The target is the citrate lyase acyl carrier protein from Shigella boydii serotype 18.

Target sequence: MKINQPAVAGTLESGDVMIRIAPLDTQDIDLQINSSVEKQFGDAIRTTILDVLAHYNVRGVQLNVDDKGTLDCILRARLEALLARASGIPTLPWEDCQ

Starting nanobody, numbered sequentially: DVQLVESGGGLVQAGGSLRLSCAASGFTGRVILEYWGRQAPGKGREWVSGIPAETGEPAYASSVKGRFTISRDNAKNTLYLQMNNLKPEDTALYYCAKIEQHGTRYPMYWGQGTQVTVSS

Predicted complex (target, then binder):
């Protein structure tokens, strides 16, 4: 999946996450996370983000993540919506958190 | 110099087994995520299986769960994919990939891949 343009998804409301993406000239991922959860949960959020990027074969991007205590399923849904917007692919499906 | 070299691919009949290896060298940072992907002719890349460093717990795509097993030998710095009950649909170029952490930067590396061909 190629990231062609900047995009934003999510909100800063409690229980949500706001994610910004922009393309980079390198093939690396630059990932900045601000989270209201404890330090040990920051590793889980990072793992989920990188896992989604790996699933969609996304690289060469800058991501800024502002987490307000999101659930894993919400984080995944926001990230998939973001990738769809930034790549020009039709809206990816996202599911209700269960 | 980071290098990832896959091996163990080949031609196998449906129902057969193969074990893929990915030898790694040259990493200077912490490896956060290791995974296998595949690309069938004329198709996009598909994520197959991965191990996040944070949990060490393998995960699998639904299409391979129960048939494939990912594992790692830390002493040899080698990632494995044991593939059992192979189907013609599993025919693809299989590649390993790793994500390294350097502060806020996460370089991604992949090998050239090893071909797996499953005949009916």

Nothing here is measured in a lab: every structure and outcome is a computed prediction.

With R30K/E54R/P107R, the binder is predicted to hold the target slightly more avidly. In CDR3, R107 forms a salt bridge with target D28, which proline only rested against. In CDR2, R54 replaces an acid beside target D43 and also reaches its neighbour A44. In CDR1, R30K ends a close approach to the target's positive R46. All three plausibly improve charge matching, though none is isolated. This becomes the best design so far.

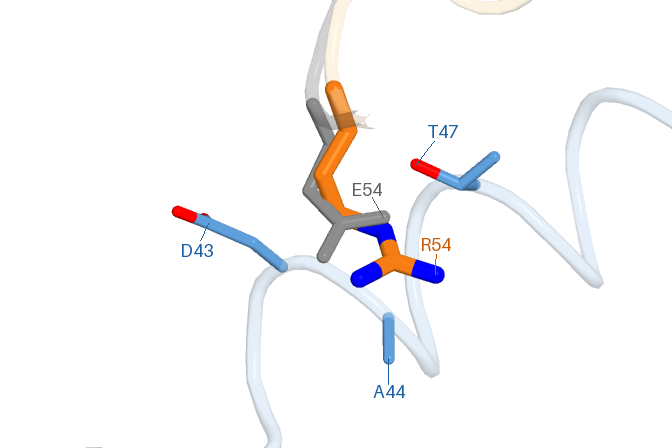
E54R near target D43, A44 and T47, with the old side chain gray, the new one orange and target residues blue. Here and below, any dashes link polar atoms that lie close in one sampled model; the text counts only contacts that most of the models share.

When R54N is introduced into the best design so far, predicted binding declines. Asparagine hydrogen bonds to target D43 but no longer reaches A44. A short, neutral side chain seems a poorer partner for that acid, so R54 stays.

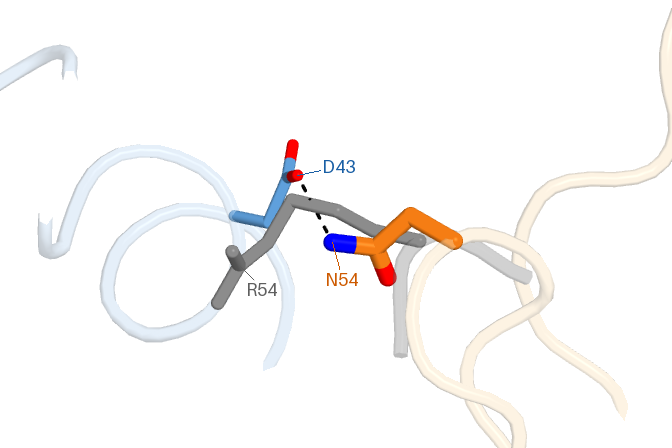
R54N beside target D43, with the old binder laid onto the new pose.

Swapping in R54G is expected to leave a weaker binder. With no side chain, glycine gives up the contacts with target D43 and A44, again suggesting that the arginine is useful. The candidate is dropped.

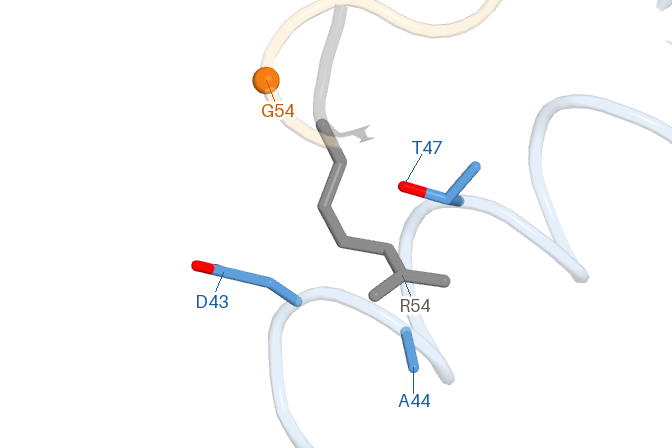
R54G near target D43, A44 and T47.

With G29S/P52R/A53V, the binder is predicted to bind less avidly. In CDR2, R52 keeps proline's contact with target T47 and hydrogen bonds to T48, but approaches the target's positive R76. Binder S29 and V53 make no lasting contact. Blame is hard to assign, and none is kept.

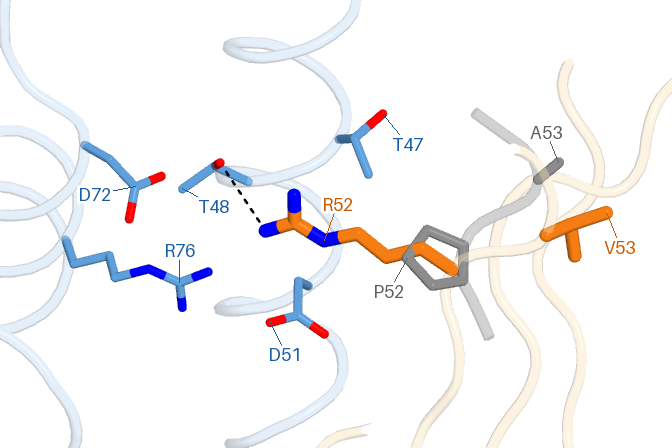
P52R and A53V with target T47, T48, D51, D72 and R76.

When T28I/P52R/E57S/G103S is introduced, modelled binding declines. This time R52 forms a salt bridge with target D51, still near R76, while the other new residues stay off the target. Binder T104 loses its hydrogen bond to target D30. Despite its new salt bridge, the candidate is set aside.

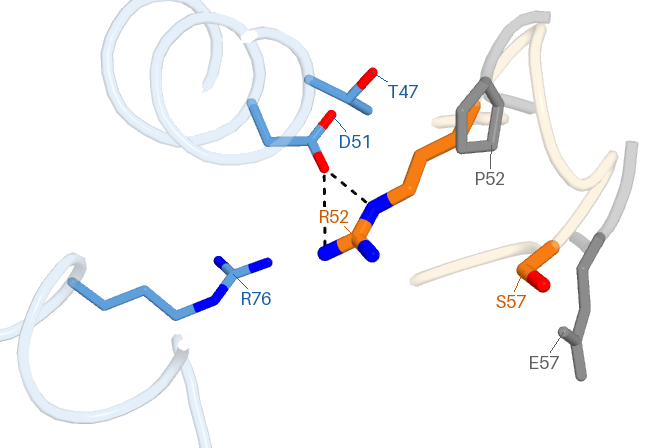
P52R and E57S with target T47, D51 and R76.

Swapping in P52R/G56E/H102R gives a weaker predicted binder. R52 again pairs with target D51 near R76, and neither E56 in CDR2 nor R102 in CDR3 finds a steady partner. As in the previous two candidates, binder M108 loses touch with target L53, which may contribute. Nothing carries forward.

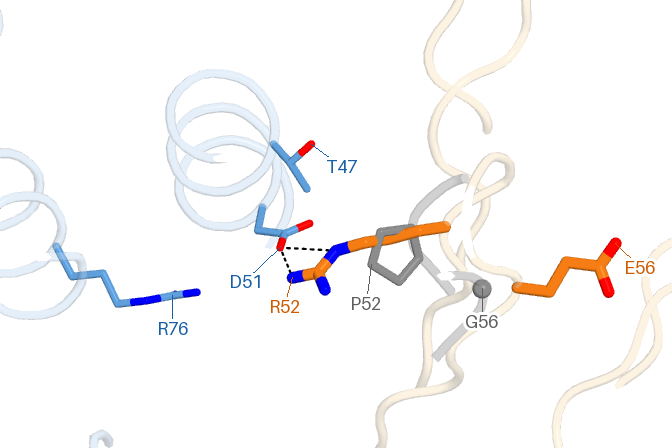
P52R and G56E with target T47, D51 and R76.

With E34M/R54G/E57G/R107P, the binder is expected to bind far less avidly. The substitutions remove the arginines facing target D43 and D28, plus two glutamates with no steady contact. The complex cannot be placed reliably, so there are no new contacts to explain the drop. The candidate is discarded.

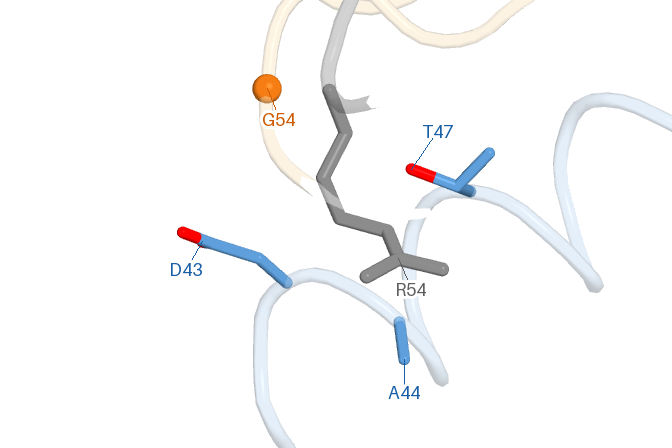
R54G from this set, with target D43, A44 and T47.

When K30R/E34M/R54G/R107P is introduced, predicted binding declines. R30 gains a salt bridge to target D43, but G54 loses contact, P107 only grazes target D28, and M34 touches no target residue steadily. Binder R105 also loses its salt bridge to target D30. The new pairing apparently cannot cover these losses, and the set is dropped.

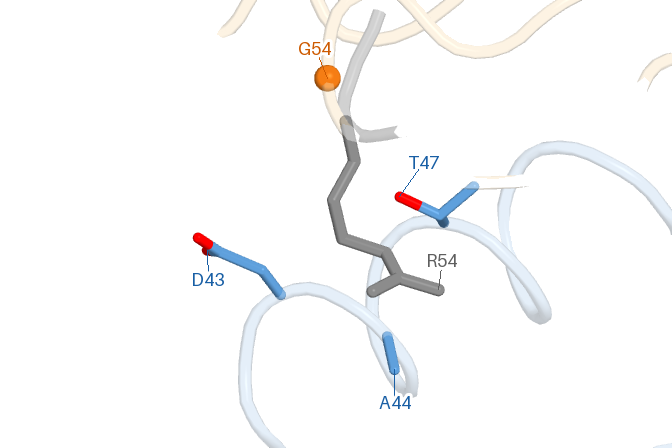
The R54G substitution beside target D43, A44 and T47.

Swapping in K30R/R54G/R107P also leaves a weaker predicted binder, so the previous decline does not require E34M. R30 again pairs with target D43, while P107 rests on target D28 without a charge to offer it. The binder keeps K30, R54 and R107.

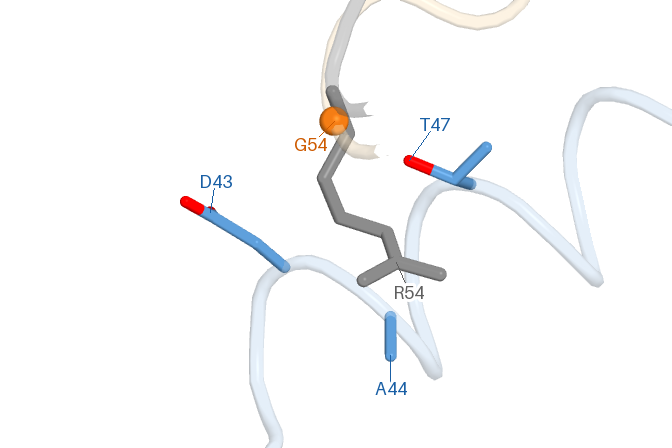
Target D43, A44 and T47 around the R54G site.

With M108F, the binder is predicted to bind slightly less avidly. This CDR3 methionine lies against L53 and A54 on a target helix. Phenylalanine keeps target A54 but trades L53 for I29 and R59, and binder R105 loses its salt bridge to target D28. A flexible chain may fit here better than a rigid ring, and M108 stays.

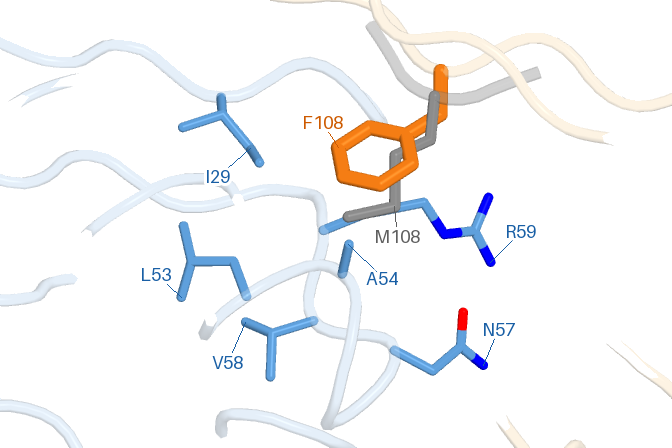
M108F among target I29, L53, A54, N57, V58 and R59.

When T28I/E34M/P52R/Q101E is introduced, predicted binding improves. R52 touches target T47 and hydrogen bonds to T48, still near R76. Binder Q101 only brushed target R46, and E101, I28 and M34 make no steady contact. Elsewhere, binder L33 and I99 settle onto target L50, while R54 loosens from target D43 and A44.

The added hydrophobic packing may help, but the contacts do not identify the cause. Only Q101E has not appeared in an earlier, losing candidate, yet it is not tested alone. All four carry forward in the new best design so far.

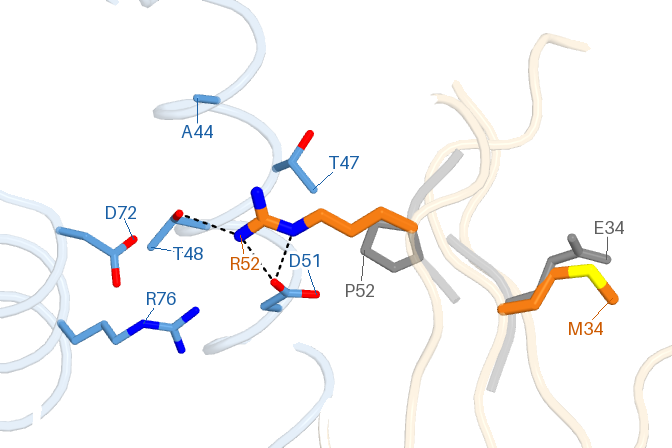
P52R and E34M with target A44, T47, T48, D51, D72 and R76.

Swapping in R52H/E57A/M108Q is expected to leave a far weaker binder. The pose shifts, and H52 sits against target D43 instead of T47 and T48. Q108 hydrogen bonds to the backbone of target V58 but loses L53, while binder A57 stays out of contact. Either the shorter residue at 52 or the polar one on a hydrophobic patch could be costly. None is kept.

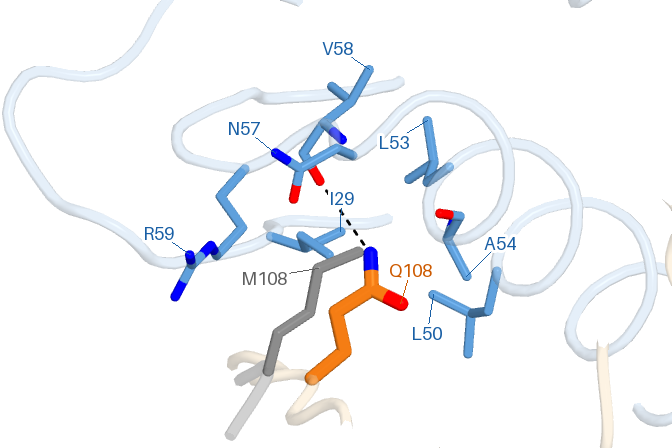
M108Q among target I29, L50, L53, A54, N57, V58 and R59.

With A53V/G56E/G103S, the binder is predicted to bind about as before. These CDR2 and CDR3 positions have no lasting target contact in either form, which probably explains the tolerance. The best design so far is unchanged.

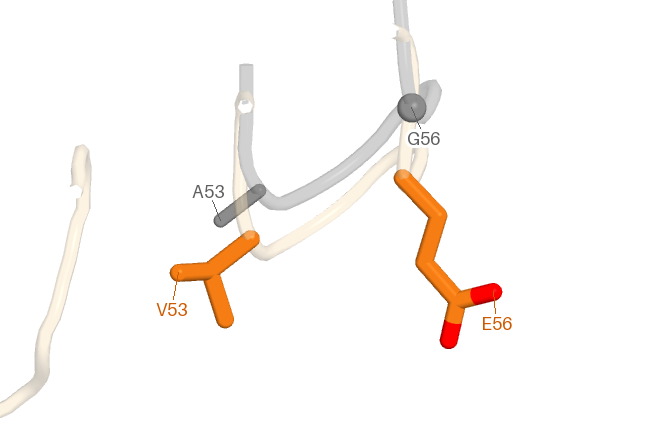
A53V and G56E, with no target residue close enough to draw.

When I28T/K30R/M34E/R54E is introduced, modelled binding declines sharply. The three CDR1 positions make no steady contact before or after. Where R54 only grazed target D43, however, E54 presses one negative charge against another. Repulsion is a plausible cause, though the CDR1 substitutions may act indirectly. The candidate is dropped.

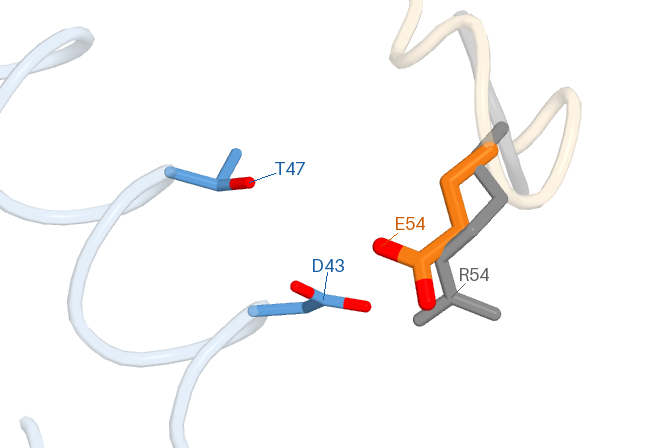
R54E beside target D43 and T47.

Swapping in G56E alone leaves an about equally good predicted binder. Neither glycine nor glutamate engages the target from this CDR2 position, so the added charge seems to matter little. G56 stays.

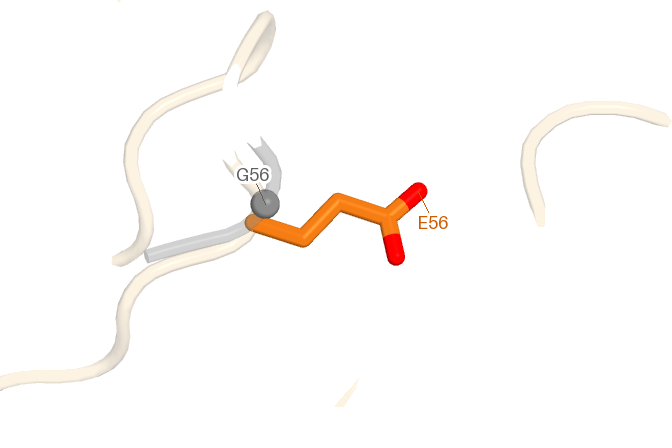
G56E, with no target residue within drawing distance.

With R52Y, the binder is expected to bind far less avidly. Tyrosine keeps target T47, trades the hydrogen bond to T48 for one to D51, and removes the like-charge approach to R76. That looks reasonable locally, but binder I32 and L33 both come off target L50. The ring may disturb this hydrophobic packing, and R52 stays.

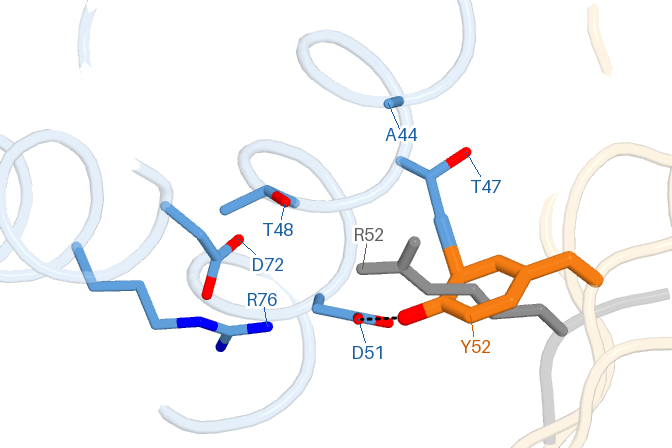
R52Y with target A44, T47, T48, D51, D72 and R76.

When R105V is introduced, predicted binding improves slightly. Valine lies against target D28 and D30 as this CDR3 arginine did, but without its salt bridge to D28. The contacts do not explain the gain. Valine's preference for extended backbones might help, since neighbouring binder Y106 pairs with a target strand at I29. The substitution is kept.

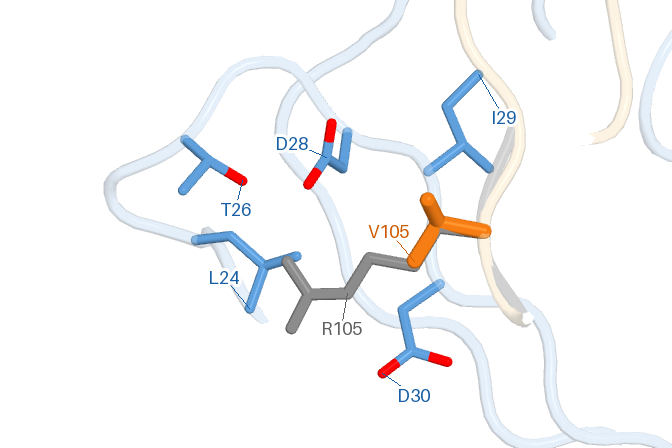
R105V with target L24, T26, D28, I29 and D30.

That candidate is the best overall. It carries T28I/R30K/E34M/P52R/E54R/Q101E/R105V/P107R and is predicted to bind far better than the start, with moderate confidence in its modelled interface.

Final sequence: DVQLVESGGGLVQAGGSLRLSCAASGFIGKVILMYWGRQAPGKGREWVSGIRARTGEPAYASSVKGRFTISRDNAKNTLYLQMNNLKPEDTALYYCAKIEEHGTVYRMYWGQGTQVTVSS

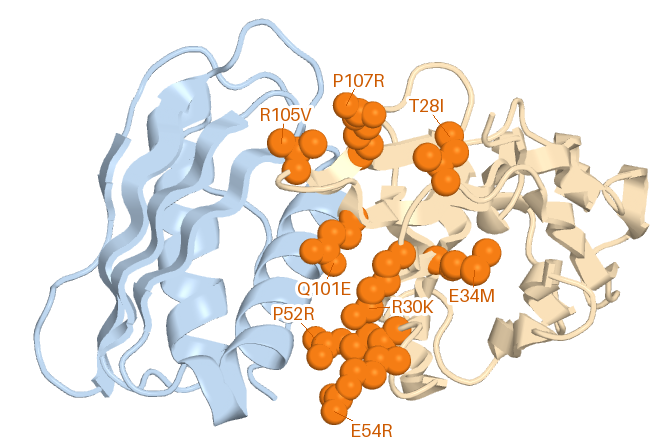
The final complex, with the target pale blue, the binder pale orange and side chains that differ from the start as orange spheres.

Against this target, the predictions favor a CDR3 that runs alongside a target strand while hydrophobic side chains cover the nearby helix. Binder Y106 makes a backbone hydrogen bond with target I29 and joins binder I32, L33 and I99 around target L50. Binder Y35, W47 and W110 rest on target A54, H55 and R59, respectively. At binder position 108, flexible methionine is slightly preferred to phenylalanine, and at 105, compact valine edges out arginine.

Around that core, the predictions favor arginine at binder position 54 near target D43, at 52 against target T47 and T48, and at 107 opposite target D28, although 107 is only changed alongside other positions. They argue against glycine or asparagine at 54 and tyrosine at 52. Less directly, they warn against an acid at 54, histidine at 52, proline at 107 and glutamine at 108. They also suggest caution with any new hydrogen bond or salt bridge that comes at the cost of packing on target L50 or L53.